Reshaping a minibinder for a MucR family transcriptional regulator

The binder covers a largely helical surface of a bacterial MucR family transcriptional regulator, where positively charged lysines and arginines sit among methionine, leucine and tyrosine side chains. A 78-residue minibinder, it meets this surface with its first and third helices and the loop that follows helix 1.

Target sequence: MTEDQSSLIELAAGIVASYVEHNSVTAADLPELIKNTYAALAKLGEPAEAVPAEAAPIPAISIRKSVTPDFIVCLEDGKRFKSLKRHLMASFDMTPAQYRAKWGLPPDYPMVAPNYAEQRSKLAKNMRLGKKPSAPAAKPTRKKSV

Starting binder: QKLNGKSVKDLTPEEVEEIYKINDEFYDIMEIIAEASGKPPKEMPAYKRIRKKYEKKFPGWEKYHDELDALIDELAKQ

Modelled complex:
């Protein structure tokens, strides 16, 4: 006697039998109904296959090419950002963890372009230079990481 | 709609630092809360309340943040 497959076949047969008692099914349709019912039950018994069964999302750019020193390309729309977290939450109502899970990204995949903190510091420096006649030398900008 | 019509190039360096600080704080807080609740960030009642508090602290900070990042892109072309 076959193992769990025999039990699954019996369950599928029971479901189909109940269905045909209340529905008209031609003899030509019956084999497909049984096959589809069995396939559906087998799928339930293997949730791992069902879980990864969504269509593989197609990223806007290759994942390896999505991170550059100056920007990160959002895999959802192909646009460039300094901070991906802001964009994901604002435009897609999505957290970084959800984004990493959706695209199969490692936990250390960056949400901020590597050079962003330095670029923000350079911007503040340029603004101070443009206002040079004003107050004494401004202290360096110090962005609190966290 | 800018609060007082102030352009991004009229911001002081201190205001620029504050805008980045507010943005970082807001999105860090929202990430923590959304992860803990399991809900999308904007579906949480706290989202609008916390966003409104930061908007009151620095009106227009989100738009200024976008404009500042655009300026960074201009500098990066150098």
């Amino acid at each position: 006697m076959t193992e769990d497959q025999s039990s699954l076949i019996e369950l599928a047969a029971g479901i189909v039998a109940s269905y045909v008692e209340h529905n008209s099914v031609t003899a030509a349709d019956l084999p497909e109904l049984i096959k589809n019912t069995y396939a559906a039950l087998a799928k339930l018994g293997e949730p791992a296959e069902a879980v990864p069964a969504e269509a593989a999302p197609i990223p806007a750019i290759s994942i390896r090419k999505s991170v550059t020193p100056d920007f990160i390309v959002c895999l959802e729309d192909g646009k460039r950002f300094k901070s991906l977290k802001r964009h994901l939450m604002a435009s897609f109502d999505m957290t970084p963890a959800q984004y990493r899970a959706k695209w199969g990204l490692p936990p250390d995949y960056p949400m901020v372009a590597p050079n962003y903190a330095e670029q923000r510091s350079k911007l503040a420096k340029n603004m101070r230079l443009g206002k040079k006649p004003s107050a004494p030398a401004a202290k360096p900008t110090r962005k609190k990481s966290v | 709609q800018k609060l007082n019509g102030k352009s991004v190039k009229d911001l002081t360096p201190e205001e620029v630092e504050e805008i980045y600080k507010i943005n970082d704080e807001f999105y860090d807080i929202m990430e923590i809360i959304a992860e803990a609740s399991g809900k999308p960030p904007k579906e949480m009642p706290a989202y609008k309340r916390i966003r409104k508090k930061y908007e009151k602290k620095f009106p227009g900070w989100e738009k200024y943040h976008d404009e500042l990042d655009a300026l960074i892109d201009e500098l990066a072309k150098q």

Every structure and binding outcome here is computed, not measured. Each variant is made from, and compared with, the template, meaning the best design so far. Swaps are always in the binder, and residues with three-letter names belong to the target unless marked as the binder's.

1. In helix 3, aspartate 66 forms a salt bridge with the target's Arg86, while aspartate 69 rests against Lys82 and hydrogen-bonds to Tyr116. Is swapping aspartate 66 to asparagine and aspartate 69 to glycine an upgrade? No, it is a predicted downgrade. Asparagine holds Arg86 by a hydrogen bond only, glycine has no steady partner, and the binder shifts. Removing two negative charges beside positive residues probably hurts, and glycine may also loosen the helix.

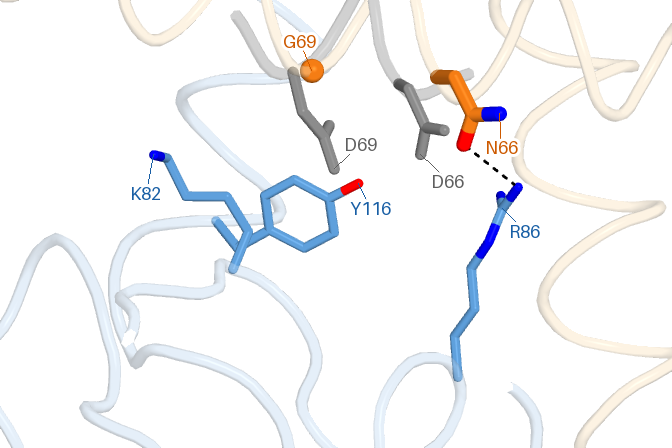
Aspartate 66 to asparagine and aspartate 69 to glycine, with old side chains gray, new ones orange, and target Lys82, Arg86 and Tyr116 blue. Only one of the repeated predictions is pictured each time, with dashes for its possible hydrogen bonds; some don't hold up in repeat predictions, and the text doesn't count them.

2. Lysine 9, in a loop, has no steady contact, and leucine 68 in helix 3 leans on the target's Leu123. On a budget that covers only improvements, does lysine 9 to glutamate with leucine 68 to alanine qualify? It doesn't; predicted binding is about flat, so the template stays. Glutamate grazes Lys132 and alanine scarcely reaches Leu123. The binder resettles, adding helix 1 contacts with Tyr116, Ala124 and Met127 that may offset the smaller side chain.

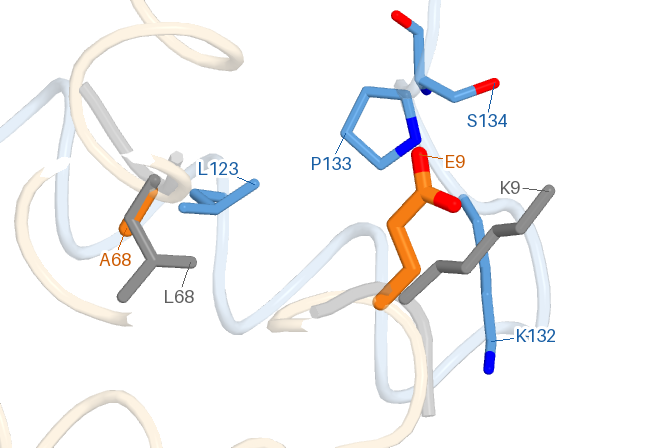
Lysine 9 to glutamate and leucine 68 to alanine, with target Leu123 and Lys132.

3. Glutamate 31 in helix 1 pairs with the target's Lys85 and touches Met89 and Pro96. In the loop, lysine 42 hydrogen-bonds to the backbone of Ala90 and, through its own backbone, to Asp93. Is glutamate 31 to leucine with lysine 42 to alanine a gain, a loss or neutral? A large predicted loss. Leucine keeps the same neighbours without the salt bridge, while alanine lets go and the pose moves. The lost loop anchor is a likely cause, though neither swap is isolated.

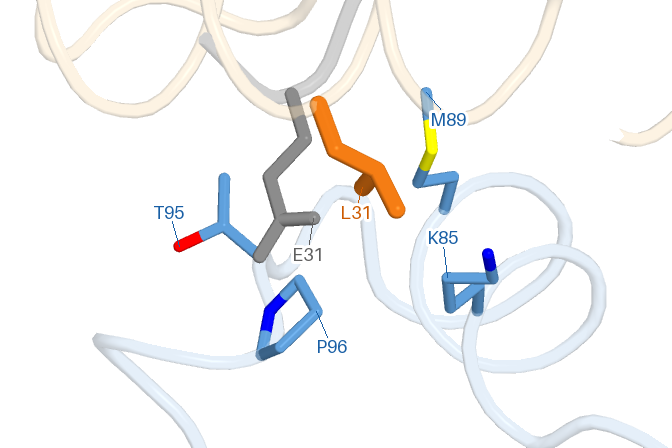
Glutamate 31 to leucine, with target Lys85, Met89 and Pro96.

4. Leucine 11, in a loop, brushes the target's Met127, and aspartate 24 in helix 1 forms a salt bridge with Arg120. Could you say whether leucine 11 to glutamate with aspartate 24 to tyrosine improves affinity? It does not; predicted affinity drops. Glutamate still only brushes Met127, while tyrosine lies against Arg120 and hydrogen-bonds to it. A neutral ring seems a poor substitute for the charge pair.

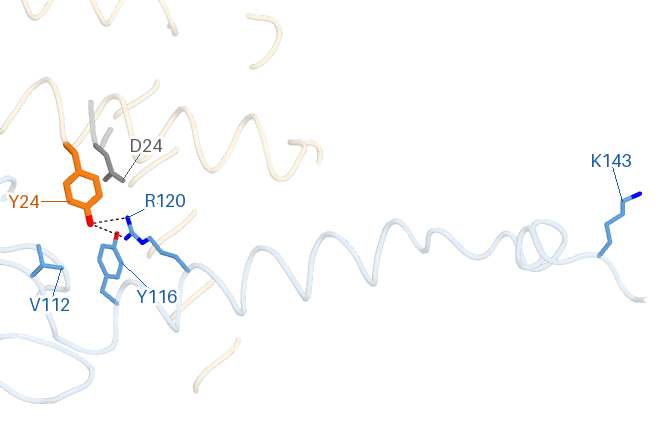
Aspartate 24 to tyrosine, with target Tyr116 and Arg120.

5. Tyrosine 27 in helix 1 lies across the target's Lys85, Arg86 and Met89, and aspartate 69 meets Lys82 and Tyr116. What is the impact of tyrosine 27 to methionine with aspartate 69 to tryptophan? Predicted binding strength falls sharply. The variant cannot be placed reliably, so no new contacts explain the result. Tryptophan may be too bulky for a site that holds a small acid.

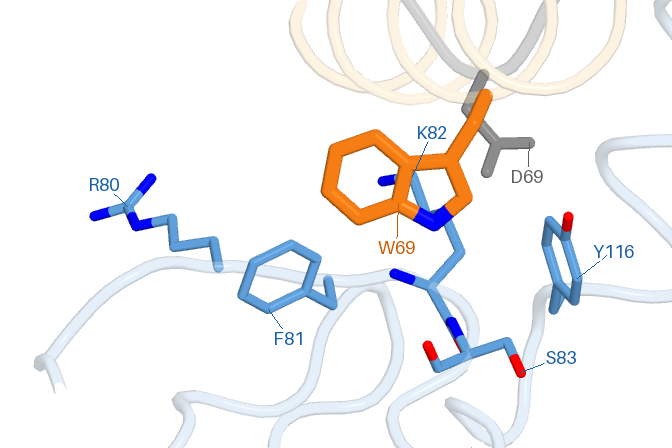
Aspartate 69 to tryptophan, overlaid on the template's pose, with target Lys82 and Tyr116.

6. In helix 3, the backbone of glutamate 62 hydrogen-bonds to the target's Arg86, and aspartate 73 pairs with Lys82. Glutamate 62 to lysine with aspartate 73 to glutamine: keep or toss? Toss; modelled binding is far worse. No trustworthy pose emerges, leaving only an argument from charge: removing two acids and adding a base probably makes this helix less welcome beside Arg86 and Lys82.

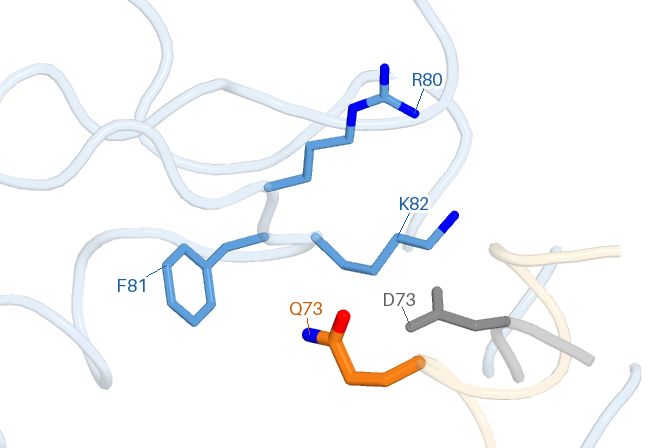
Aspartate 73 to glutamine, with target Arg80, Phe81 and Lys82.

7. Aspartates 69 and 73 both meet the target's Lys82, and the former also bonds to Tyr116. Is aspartate 69 to glutamate with aspartate 73 to glutamine an upgrade over the template? No, it is a computed downgrade. Glutamate keeps the Tyr116 hydrogen bond but leaves Lys82, and glutamine finds no lasting partner. With neither position holding Lys82, a useful charge attraction is probably lost.

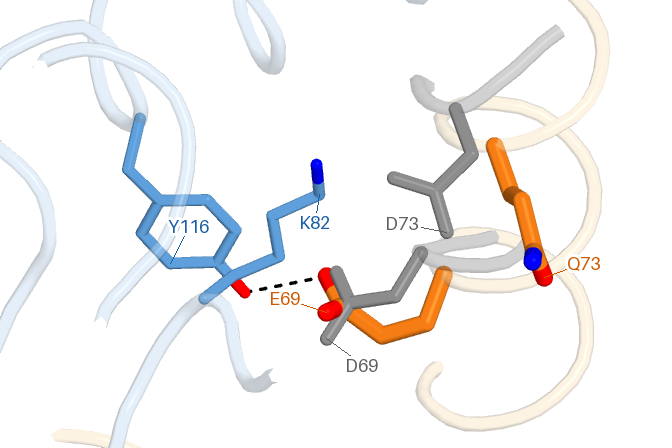
Aspartate 69 to glutamate and aspartate 73 to glutamine, with target Lys82 and Tyr116.

8. In helix 1, valine 16 touches the target's Met127 and tyrosine 20 lies against Arg120. If only improvements make the budget, does valine 16 to isoleucine with tyrosine 20 to asparagine qualify? It doesn't; predicted binding goes down. Both positions keep their partners, yet binder Asn23, Glu62 and His65 lose contacts with Arg86. The broad ring may help seat the binder in a way that asparagine cannot.

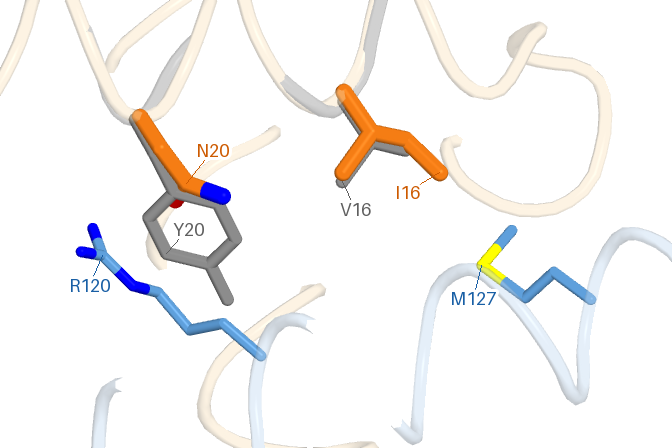
Valine 16 to isoleucine and tyrosine 20 to asparagine, with target Arg120 and Met127.

9. Proline 13 in helix 1 rests on the target's Arg128, and glutamate 62 holds Arg86 through its backbone. Would you label proline 13 to alanine with glutamate 62 to aspartate a gain, a loss or neutral? A predicted gain, and this variant becomes the template. In a shifted pose, alanine touches Ala124 as well as Arg128, and binder Glu17 also reaches Ala124. Aspartate adds a salt bridge to Arg86, perhaps because the shorter side chain places its charge better. Either swap could be responsible.

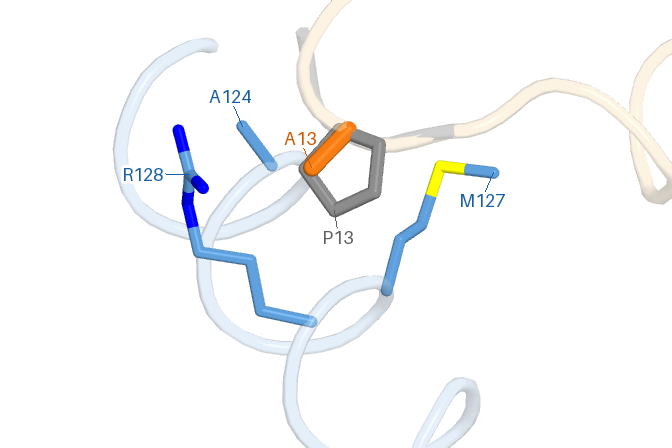
Proline 13 to alanine, with target Ala124, Met127 and Arg128.

10. Glutamate 31 contacts the target's Lys85, Met89 and Pro96, whereas serine 37 in helix 1 and arginine 49 in helix 2 have no steady partners. Can you tell whether glutamate 31 to aspartate, serine 37 to glutamine and arginine 49 to lysine improve affinity? They do not; expected affinity drops. The binder shifts, aspartate retains only Pro96, and the other two remain unengaged. Aspartate seems too short to reach Lys85 and offers little nonpolar surface in return.

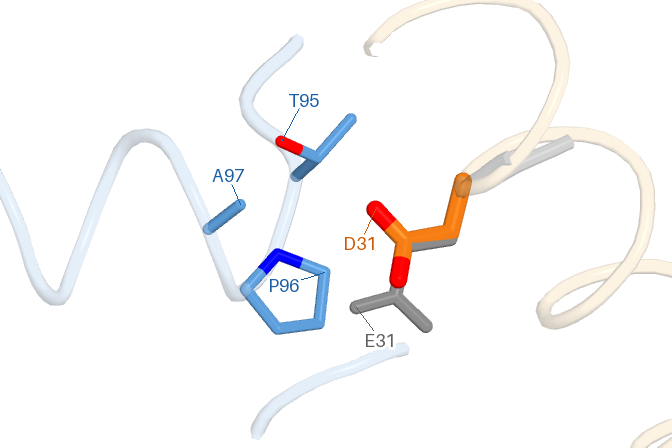
Glutamate 31 to aspartate, with target Thr95, Pro96 and Ala97.

11. In helix 1, aspartate 28 pairs with the target's Lys85, and alanine 36 makes no lasting contact. How do aspartate 28 to glutamate and alanine 36 to isoleucine affect binding strength? It is predicted to stay about the same, so neither is kept. Glutamate preserves the salt bridge and touches target Leu30 and Pro31, while isoleucine meets target Ile9 and Tyr38. Reaching this additional region apparently adds little.

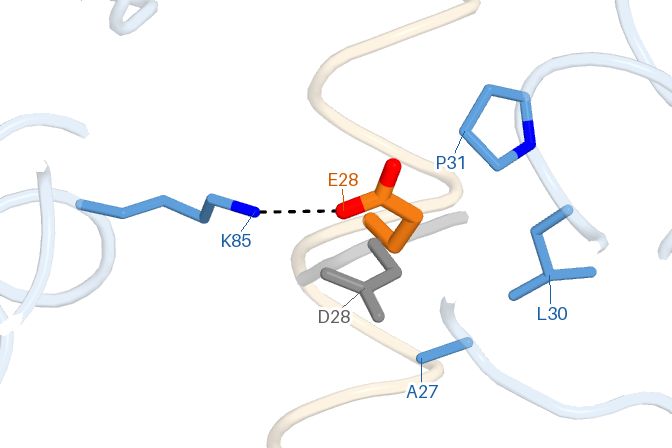
Aspartate 28 to glutamate, with target Leu30, Pro31 and Lys85.

12. Alanine 13 touches the target's Ala124 and Arg128, while isoleucine 50 in helix 2 has no steady contact. Alanine 13 to proline with isoleucine 50 to leucine: keep or toss? Either; predicted binding hardly changes, and the template stands. Proline keeps only Arg128, leucine stays unengaged, and binder Glu17 loses its Ala124 contact and Arg128 salt bridge. Since restoring proline costs so little, aspartate 62 probably supplies most of the gain in variant 9.

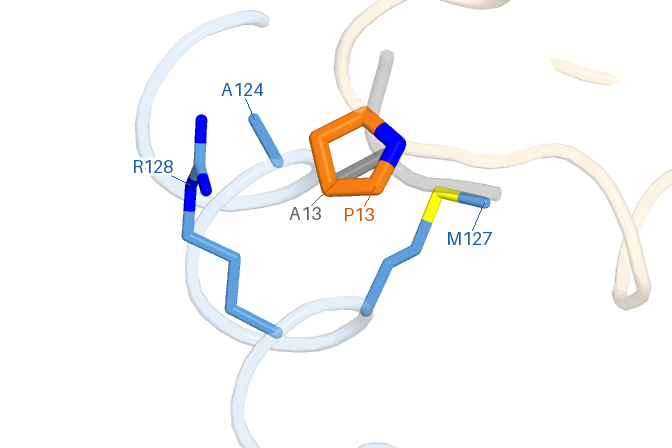
Alanine 13 to proline, with target Ala124, Met127 and Arg128.

13. Asparagine 23 in helix 1 hydrogen-bonds to the target's Arg86, and lysine 42 grips Ala90 and Asp93. Is asparagine 23 to glutamine with lysine 42 to asparagine an upgrade? No, it is a modelled downgrade. Glutamine loses Arg86, and the new asparagine keeps Asp93 but not Ala90. As the pose moves, binder Asp62 and Asp66 also lose bonds to Arg86. Lysine's reach and charge plausibly matter, although glutamine may share the blame.

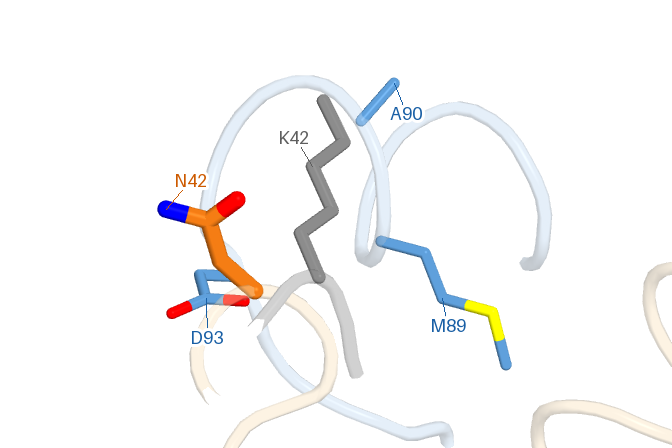
Lysine 42 to asparagine, with target Met89, Ala90 and Asp93.

14. Proline 40 in the loop sits against the target's Asp93, while proline 45 and tyrosine 54 in helix 2 lack steady contacts. Do proline 40 to glutamate, proline 45 to asparagine and tyrosine 54 to phenylalanine earn a place in the budget? They don't; predicted binding falls steeply. None of the new residues holds the target, the pose shifts, and binder Pro41 loses Asp93 and Thr95. Removing two prolines may slacken the loop, and Asp93 may repel the glutamate.

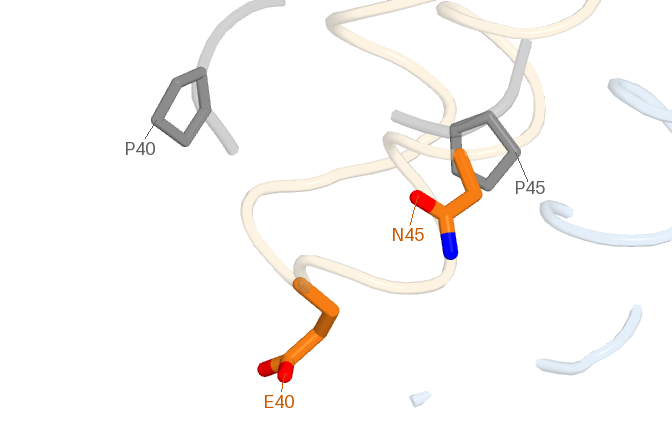
Proline 40 to glutamate and proline 45 to asparagine, with no target residue near enough to draw.

15. Tyrosine 27 covers the target's Lys85, Arg86 and Met89, and glutamate 31 pairs with Lys85 while touching Met89 and Pro96. Is tyrosine 27 to glutamine with glutamate 31 to isoleucine a gain, a loss or neutral? A computed gain, so both enter the template. Glutamine keeps Arg86 and Met89, and isoleucine rests on Pro96. Binder Glu35 now hydrogen-bonds to Thr95, and binder Pro41 reaches Met94. A nonpolar fit at Pro96 may outweigh the lost salt bridge, but neither swap is tested alone.

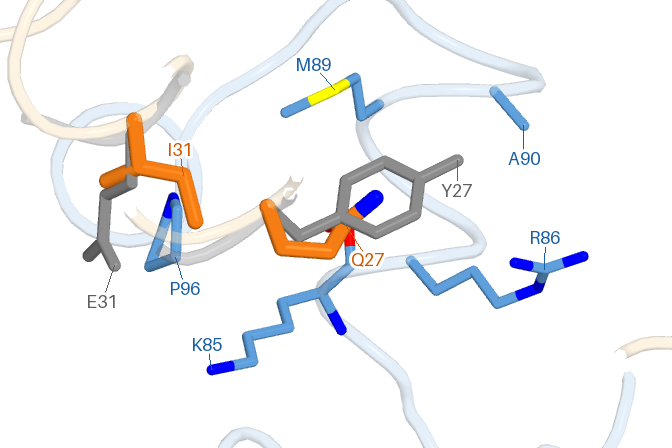
Tyrosine 27 to glutamine and glutamate 31 to isoleucine, with target Lys85, Arg86, Met89 and Pro96.

16. Proline 41 in the loop nestles among the target's Met89, Asp93, Met94 and Thr95, and leucine 68 meets Leu123. Could you say whether proline 41 to isoleucine with leucine 68 to histidine improves affinity? It does not; predicted affinity drops greatly. Isoleucine keeps Met89 and makes a backbone hydrogen bond to Asp93, while histidine touches Arg120 and Leu123. The pose shifts, parting binder Val16 from Met127 and binder Glu17 from Arg128. A looser loop and a polar ring beside Leu123 could both contribute.

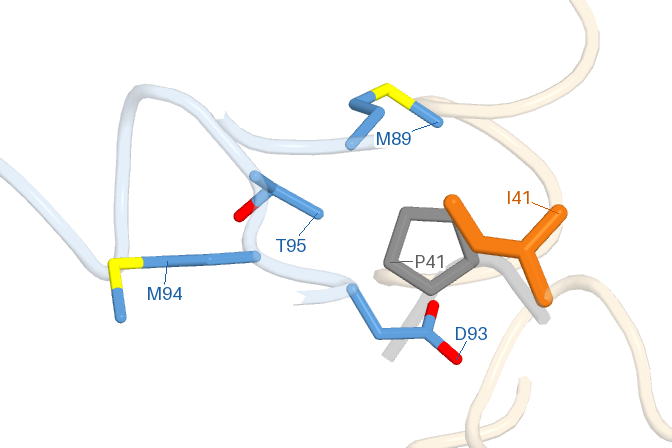
Proline 41 to isoleucine, with target Met89, Asp93, Met94 and Thr95.

17. Asparagine 23 and, in helix 3, histidine 65 both hydrogen-bond to the target's Arg86, while glutamine 27 touches Arg86 and Met89. What is the impact of asparagine 23 to serine, glutamine 27 to tyrosine and histidine 65 to asparagine? Predicted binding strength increases, and all three join the template. In the adjusted pose, serine only grazes Arg86, tyrosine covers Arg86 and Met89, and asparagine 65 hydrogen-bonds to both Arg86 and Tyr116. Binder Tyr20 also reaches Tyr116. The bridging asparagine and the restored ring are both plausible contributors.

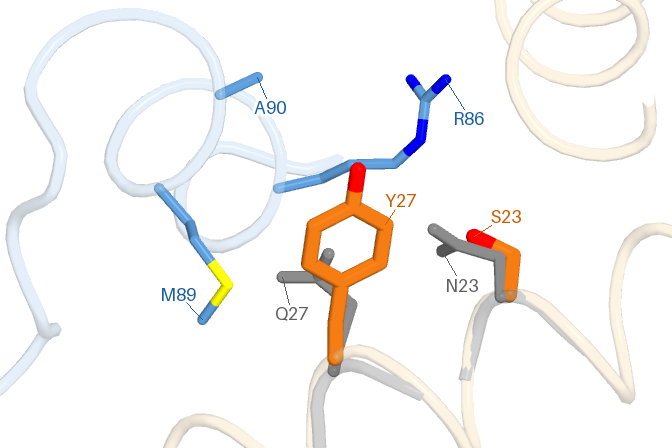
Glutamine 27 to tyrosine and asparagine 23 to serine, with target Arg86, Met89 and Ala90.

18. Tyrosine 27 lies on the target's Arg86 and Met89, and isoleucine 32 in helix 1 has no steady partner. Tyrosine 27 to glutamine with isoleucine 32 to leucine: keep or toss? Toss; modelled binding worsens. The binder shifts, and glutamine touches Lys85 and bonds to Ser83 and the Arg86 backbone but gives up Met89. Leucine stays unengaged. The ring seems worth more than these hydrogen bonds, suggesting that variant 15 gains despite losing it.

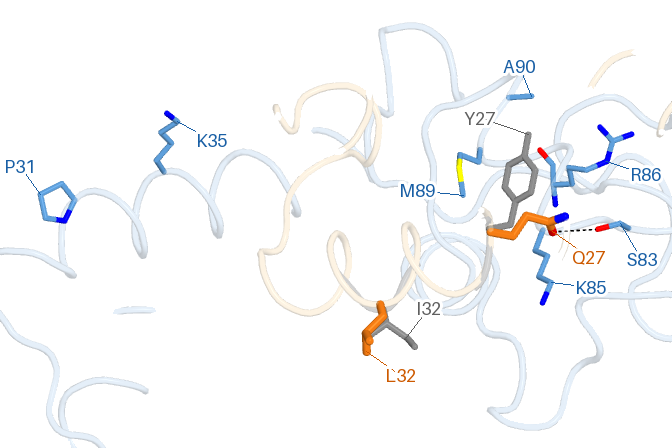
Tyrosine 27 to glutamine and isoleucine 32 to leucine, with target Ser83, Lys85, Arg86 and Met89.

19. Methionine 30 in helix 1 presses on the target's Met89, tyrosine 47 in helix 2 brushes it, and leucine 71 in helix 3 meets Leu123. Are methionine 30 to valine, tyrosine 47 to lysine and leucine 71 to isoleucine an upgrade? No, they are a large predicted downgrade. The pose is too uncertain for contacts to explain why. Valine and isoleucine branch close to the backbone and may unsettle the helices, while losing the ring could disturb the binder's own packing.

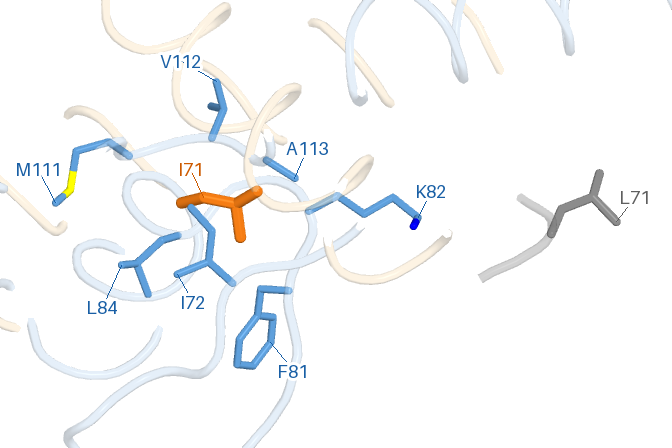
Leucine 71 to isoleucine, overlaid on the template's pose, with target Phe81, Lys82, Leu84 and Val112.

The best design overall is variant 17, predicted to bind far better than the start. It carries proline 13 to alanine, asparagine 23 to serine, glutamate 31 to isoleucine, glutamate 62 to aspartate and histidine 65 to asparagine.

Final binder: QKLNGKSVKDLTAEEVEEIYKISDEFYDIMIIIAEASGKPPKEMPAYKRIRKKYEKKFPGWDKYNDELDALIDELAKQ

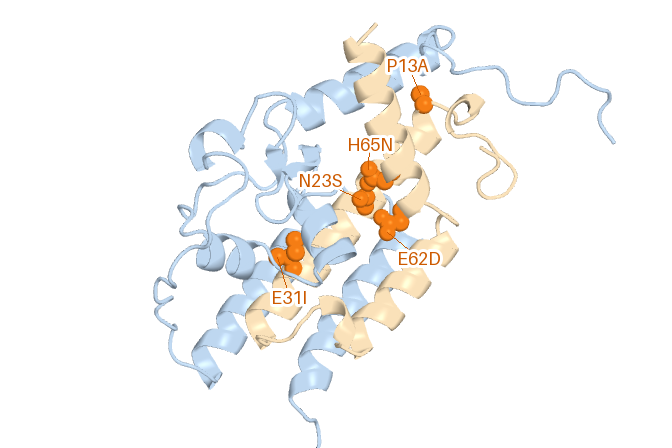
The whole final complex, with the target pale blue, the binder pale orange and side chains that differ from the start as orange spheres.

What does this target want from a binder? The predictions favor acids facing its positive residues: binder Asp62 and Asp66 at Arg86, binder Asp69 and Asp73 at Lys82, and binder Asp24 at Arg120. Either acid at position 28 suits Lys85, and glutamates at 14 and 17 meet Arg128. They also favor a compact polar residue at 65 linking Arg86 to Tyr116, tyrosines at 20 and 27, and isoleucine at 31 against Pro96. Nonpolar side chains at 16, 30, 68, 71 and 72 cover Met127, Met89 and Leu123, while the binder's Pro40, Pro41 and Lys42 hold the loop around target Asp93.

The predictions argue against stripping acids from helix 3, replacing the loop's prolines or shortening its lysine. Position 13 accepts proline or alanine, and position 68 tolerates alanine, though histidine there is suspect. Because every variant combines swaps, these preferences for single positions remain inferences.